Interviewer: A helix tryptophan sits beside a strand edge at this site on the target, an AMP-binding enzyme C-terminal domain-containing protein from Strongyloidea.

The target sequence is: MDEEGSIEIVANKEDLIYDNNNGLVEHWNIERLLNQNDLIKGVQVVSIGRGQPVTAVCVLRNSQTNISHVRSELVAMCKKHMFPIPDRFAFVHDFPRIHTKIQKYRIREMLREGRISVY

The starting minibinder is: GPDASRYPLVLVSQPADVDADDLVDRGAVIPASEPRIEGDADDPADVDDLPADGRNLHWFLARRLP

The predicted pose of the binder on its target:
């Protein structure tokens, strides 16, 4: 009998986000929530460093959808569920991948290099 | 937040030869007795103080399940 139970792996250490008050931002929970929204194919919540803005990087399901509308809907979802609201939103055509694996570190590099517009 | 009634988040290690991205992607559930559990994830100083040798260990954030 395993008296101590089980553990669930939720994130890589390298992807952890801490806000300006050294509070842990549970990016995996924000991603899980926002991925339920029908207007997006996916979201990756990242920051390029300690205390830097938390950015939700989204891929739109329909590239013609008004991004201000999508942003407003995602913010409303966070508020409704009492989740932290990302500081900024970004919209990309697709995530960088190796095979099927989304490369979160490459998303951070694109943000650091100013290659992704944020809102 | 919604996690207030659950066990705290902990920092855990696995041998460096495990596929780290696979464990995170599938939300691996493992017995709590297997990994080294160290530190309090709510304190970034504990994260910064983790052993630096990534050649032998890979570090994750994990949540205890009841």
């Amino acid at each position: 009998m395993d008296e101590e139970g089980s553990i669930e792996i939720v994130a890589n250490k390298e992807d952890l986000i801490y806000d300006n008050n050294n509070g842990l931002v549970e990016h995996w929970n924000i991603e899980r929530l926002l991925n339920q929204n029908d207007l997006i194919k996916g979201v990756q919540v990242v920051s390029i460093g300690r205390g830097q803005p938390v950015t939700a990087v989204c891929v739109l399901r329909n590239s013609q959808t008004n991004i201000s509308h999508v942003r407003s809907e995602l913010v409303a979802m966070c508020k409704k569920h009492m989740f932290p609201i990302p500081d900024r939103f970004a919209f990309v055509h697709d995530f960088p991948r190796i095979h099927t694996k989304i490369q979160k570190y490459r998303i951070r590099e694109m943000l650091r290099e100013g290659r992704i517009s944020v809102y | 937040g919604p996690d207030a009634s659950r066990y705290p988040l902990v920092l855990v290690s696995q041998p460096a030869d495990v596929d780290a991205d696979d464990l995170v992607d599938r939300g691996a559930v493992i017995p709590a007795s297997e990994p080294r559990i160290e530190g309090d994830a709510d304190d970034p100083a504990d994260v910064d103080d983790l052993p630096a040798d990534g050649r032998n260990l890979h570090w994750f954030l994990a949540r205890r399940l009841p």

How do they meet?

Designer: All structures and binding effects here are computed, not measured. The binder makes backbone hydrogen bonds along the target's G5 to K13 stretch, while binder L9 and L61 lie against that tryptophan, target W28. Every replacement is in the binder, and each mutant is built on and compared with the running best.

Interviewer: Take G27→R + S33→R. G27 grazes target E8 and I9, and S33 has no stable partner.

Designer: It comes out ahead in the prediction and becomes the running best. R27 forms a salt bridge with target E8 and touches V10, while R33 pairs with target E4. Matching these acidic residues probably outweighs R27's closeness to the target's positive R32.

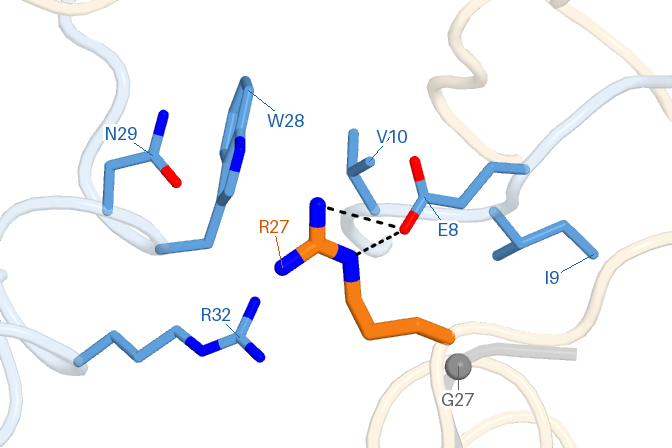
G27→R near target E8, V10 and R32, with the old side chain gray, the new one orange and target residues blue. Here and below, any dashes link polar atoms that lie close in one sampled model; some don't hold up in repeat predictions, and the text doesn't count them.

Interviewer: What about L23→Y + V47→Y? L23 rests on target I9, and V47 on K13.

Designer: The prediction puts it far behind. Y23 still meets target I9 and Y47 adds L16 and Y18, but binder R63 loses a salt bridge to target E26. The rings may be too bulky here despite the added contact.

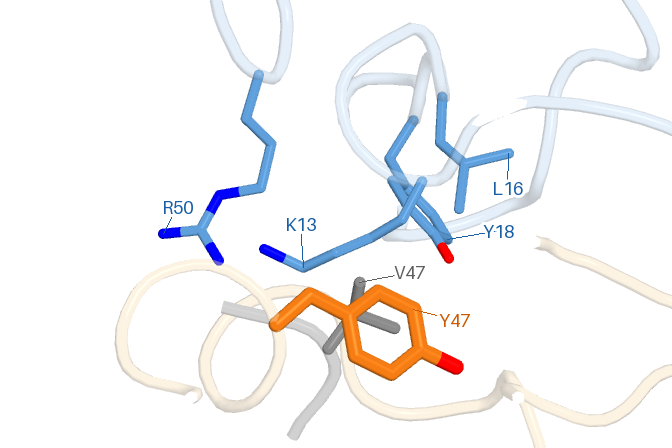
V47→Y with target K13, L16, Y18 and R50.

Interviewer: And L9→Y + W59→Y? L9 touches target W28, while W59 lies against K13 and bonds to its backbone.

Designer: This one comes out ahead and is the new running best. Y59 keeps the old contacts. Y9 spans target L24, E26 and W28 and hydrogen-bonds to E26, while binder R63 trades target E26 for E8. A ring with a polar tip plausibly suits this mixed patch, though neither replacement is tested alone.

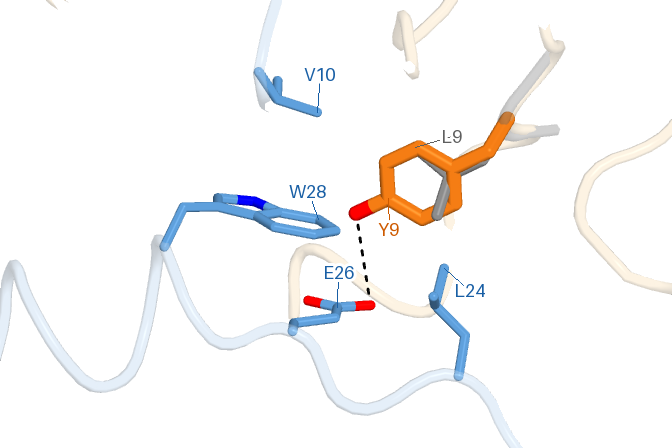
L9→Y with target V10, L24, E26 and W28.

Interviewer: How does P51→W + L61→F fare? P51's backbone bonds to target K13. L61 pairs with the backbone of target V10 and A11 and nestles against V10, L16 and W28.

Designer: Far behind, with no reliable placement predicted. Phenylalanine may crowd the leucine's hydrophobic niche, or losing proline may loosen the loop.

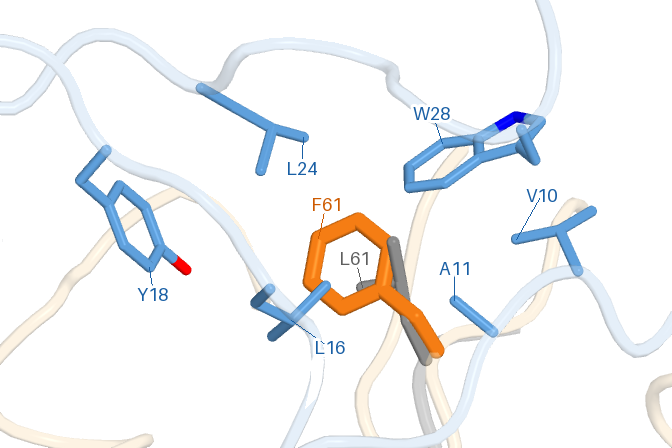
L61→F with target V10, L16 and W28.

Interviewer: Consider L11→R + D42→F. L11 just brushes target L16, and D42 brushes N22.

Designer: It falls far behind in the prediction. Neither new side chain finds a lasting partner, and binder A41 loses its hydrogen bond to target Y18, among other shifts. The damage may be indirect, through the binder's shape.

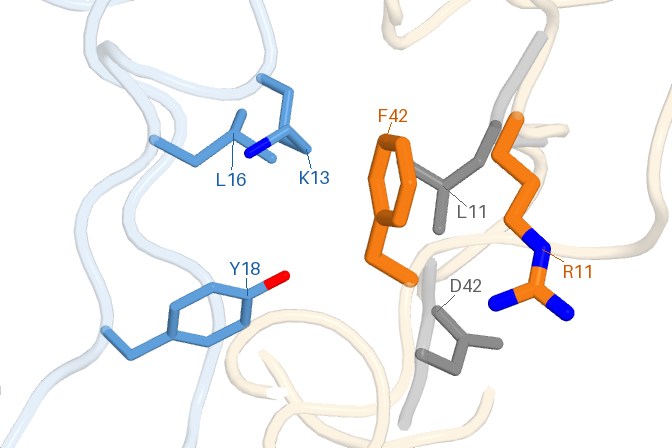
D42→F + L11→R near target K13, L16 and Y18, with the old binder laid onto the new pose.

Interviewer: What happens with R27→M + R63→L? Both arginines form salt bridges with target E8; R27 also touches V10, and R63 bonds to E8's backbone.

Designer: The mutant lands far behind, without a trustworthy docked structure. Neutral side chains cannot balance E8's charge, which is a likely cause.

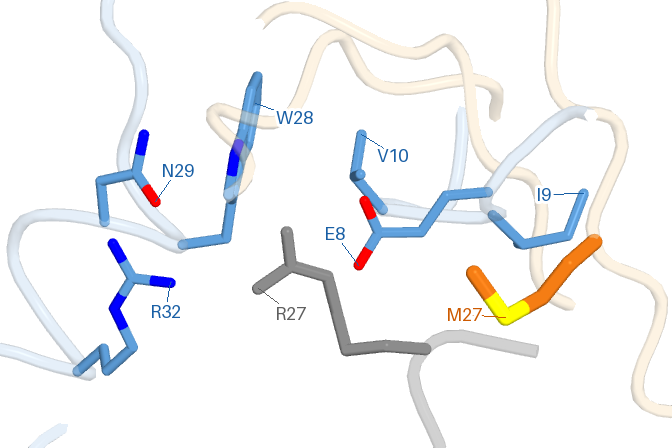
R27→M near target E8, V10 and R32, with the mutant laid onto the earlier design's pose.

Interviewer: And D21→E + R64→T? D21 contacts target K101, and R64 skims S6 and I7.

Designer: It comes out about level, so the running best stays. E21 makes a backbone hydrogen bond with target K101, and T64 remains peripheral. Both positions seem to tolerate these polar substitutes.

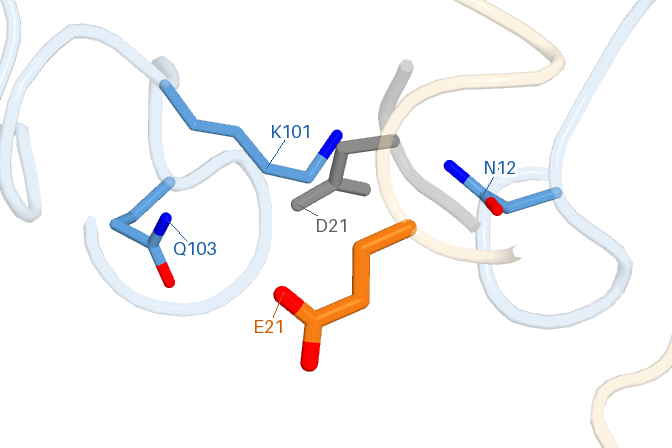
D21→E with target N12, K101 and Q103.

Interviewer: Take A41→L + A62→R. A41's backbone bonds to target Y18, and A62 sits against I7 and I9.

Designer: The prediction leaves it far behind and cannot settle on a binding arrangement. A long, charged arginine probably fits poorly against the isoleucines, though L41 could contribute.

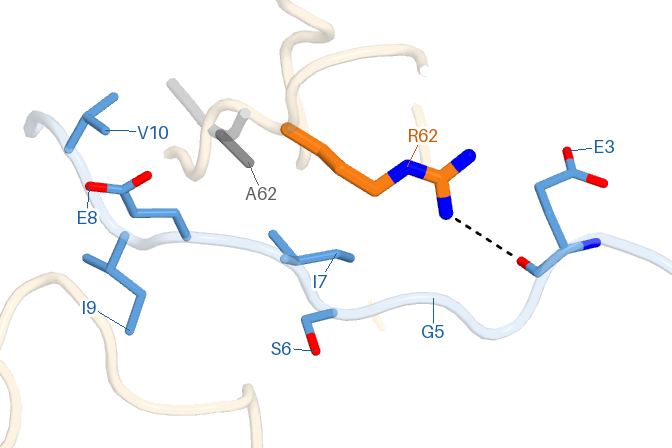
A62→R beside the target strand carrying I7, E8 and I9.

Interviewer: What of A52→E + F60→D? A52 lightly touches target K13 and E14, and F60 covers I9.

Designer: Far behind, and its position on the target is uncertain. Aspartate would put a charge against hydrophobic I9, and E52 might repel target E14.

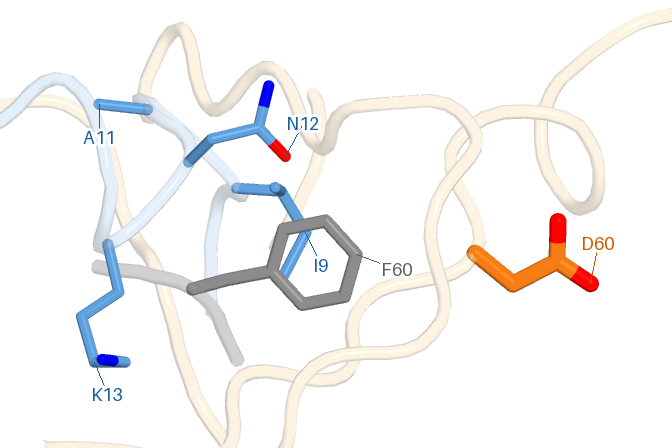
F60→D near target I9, A11 and N12, with the mutant laid onto the earlier design's pose.

Interviewer: How about D25→W + L65→N? D25 has a salt bridge to target K101. L65 bonds to target S6's backbone and lies along S6, I7 and E8.

Designer: It trails far behind, with no dependable complex predicted. Giving up a charge pair or leucine's nonpolar cover could each be responsible.

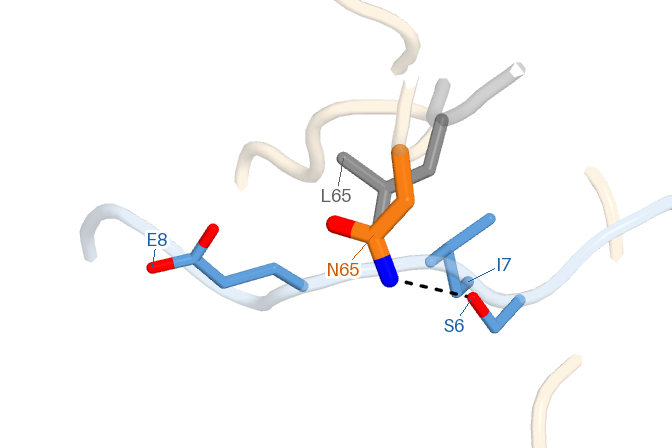
L65→N with target S6, I7 and E8.

Interviewer: And Y9→L + A28→V? Y9 meets target L24, E26 and W28, and A28 pairs with I9's backbone.

Designer: This comes out far behind. V28 keeps the backbone bond, but L9 reaches only target W28. Losing the E26 hydrogen bond and the L24 contact probably matters, though valine's bulk may too.

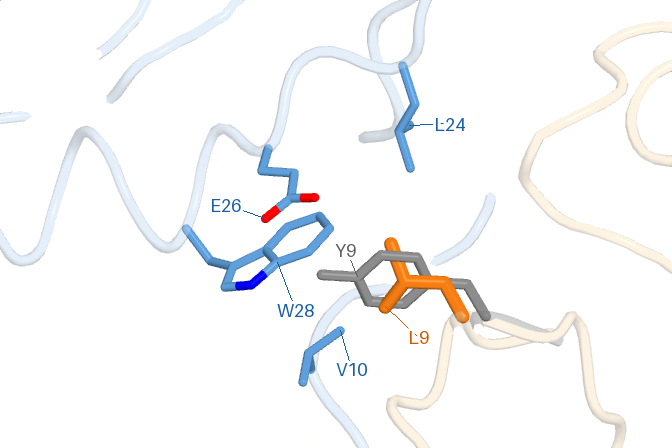
Y9→L with target V10, L24, E26 and W28.

Interviewer: Consider R6→G + A32→V + F60→Y. R6 has no regular partner, A32 touches target S6 and bonds to G5's backbone, and F60 rests on I9.

Designer: It moves ahead in the prediction and becomes the running best. V32 keeps the backbone bond and now lies against target E4, G5 and I7. Y60 still covers target I9, and G6 stays out of contact. Valine's fuller fit is a plausible reason, but the gain belongs to the set.

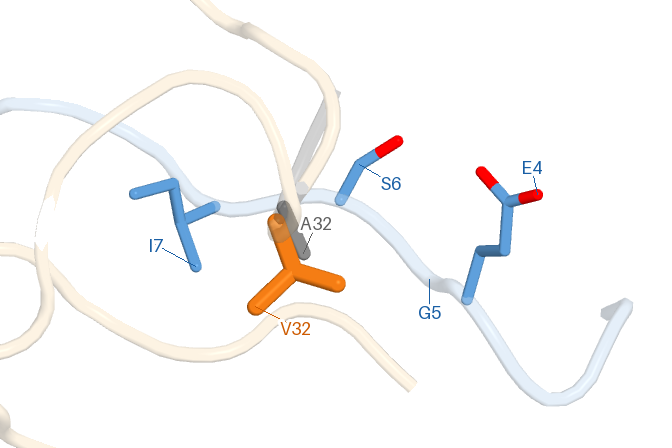
A32→V with target E4, G5, S6 and I7.

Interviewer: What about D25→W + A52→R? D25 now only grazes target K101, and A52 grazes K13 and E14.

Designer: It ends up far behind, with no convincing placement. Both mutants carrying W25 fare badly, which casts suspicion on that bulky ring, but each has a second replacement.

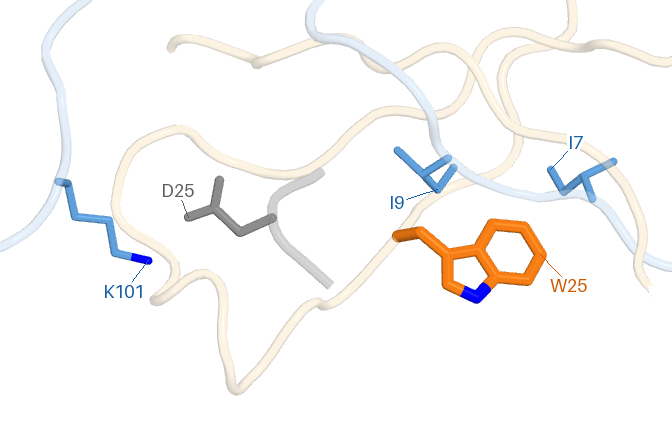
D25→W near target I7, I9 and K101, with the mutant laid onto the earlier design's pose.

Interviewer: Take V29→M + I30→L + D42→N. V29 touches target E8, I30 lies on I7 and bonds to its backbone, and D42 skims N22.

Designer: It comes out behind. M29 and N42 keep the old contacts, while L30 retains the backbone bond but shifts its side chain from target I7 to I9. Binder L65 also loses contact with I7. Valine and isoleucine, branched near the backbone, may hold this strand better.

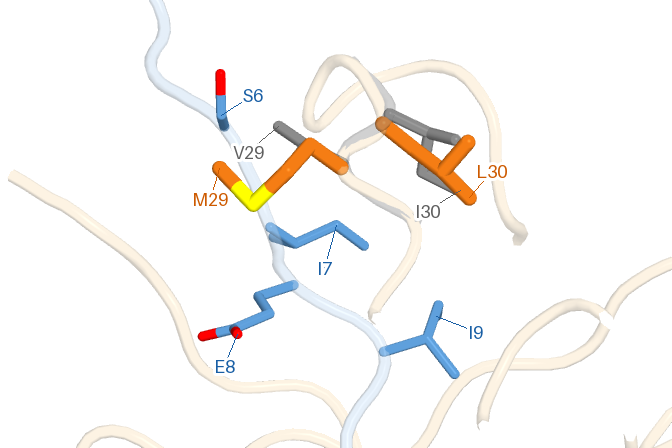
I30→L + V29→M with target S6, I7, E8 and I9.

Interviewer: And Y9→F + L23→I + R63→H? Y9 holds target L24, E26 and W28, L23 brushes I9, and R63 has backbone and salt-bridge links to E8.

Designer: The prediction puts it far behind and yields no reliable arrangement. Phenylalanine lacks the hydroxyl for target E26, and mostly neutral histidine is a poor partner for E8. Either could explain it.

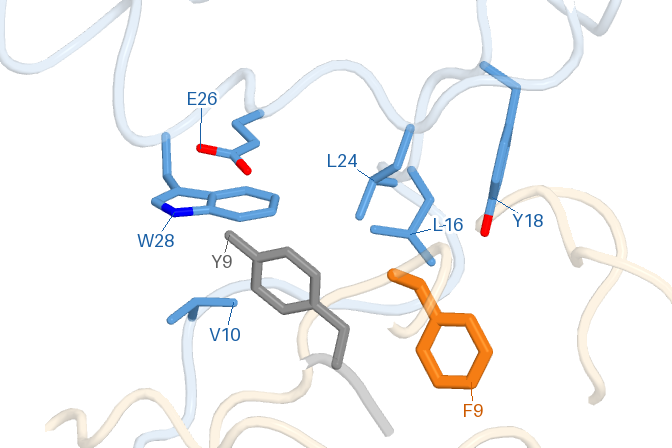
Y9→F near target L24, E26 and W28, with the mutant laid onto the earlier design's pose.

Interviewer: How does Y9→H + V24→E fare? Y9 has those same partners, and V24 sits against target A11 and N12.

Designer: It comes out far behind. H9 keeps target L24 and W28 but misses E26, E24 finds no stable contact, and binder V32 loses its backbone bond to target G5. Histidine may be too short, and glutamate too polar for valine's place.

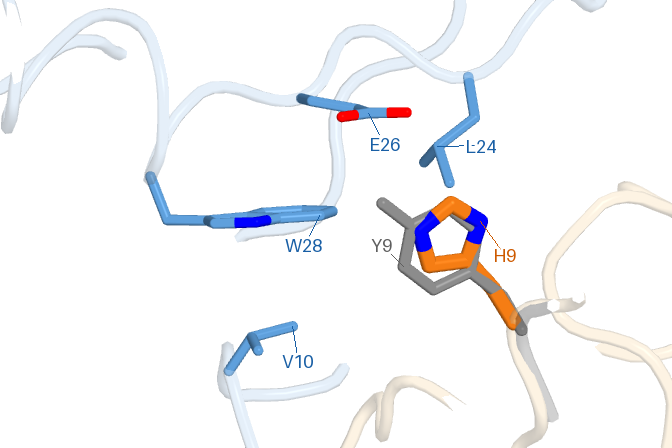
Y9→H with target V10, L24, E26 and W28.

Interviewer: Which design is best overall?

Designer: The one carrying R6→G + L9→Y + G27→R + A32→V + S33→R + W59→Y + F60→Y. It comes out far ahead of the start, with a confidently predicted interface.

Its sequence is: GPDASGYPYVLVSQPADVDADDLVDRRAVIPVREPRIEGDADDPADVDDLPADGRNLHYYLARRLP

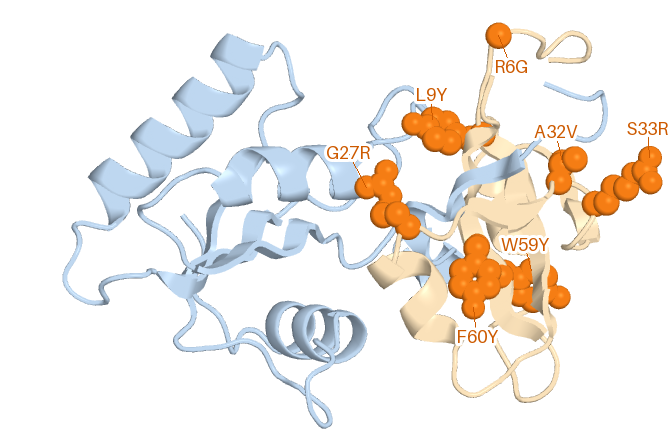
The whole final complex, with the target pale blue, the binder pale orange and side chains that differ from the start as orange spheres.

Interviewer: So what does this target want from a binder?

Designer: The predictions favor backbone pairing along target G5 to K13, supplied by binder positions 28, 30, 32, 59, 61, 63 and 65. Around it they favor fitted hydrophobic side chains: I30, V32, A62 and L65 at target I7, an aromatic at 60 over target I9, V24 at target A11, and L61 against target V10, L16 and W28.

They also favor tyrosine at binder position 9, reaching both target W28 and E26, and arginines at 27 and 63 for target E8 and at 33 for target E4. At the rim, binder D22 and D48 pair with target K101 and R50.

Since replacements come in groups, the cautions are inferences. The predictions disfavor mutants that remove the E26 hydrogen bond, take positive charge away from target E8, put charges at binder positions 24, 60 or 62, or add bulky rings at positions such as 25, 47 and 61.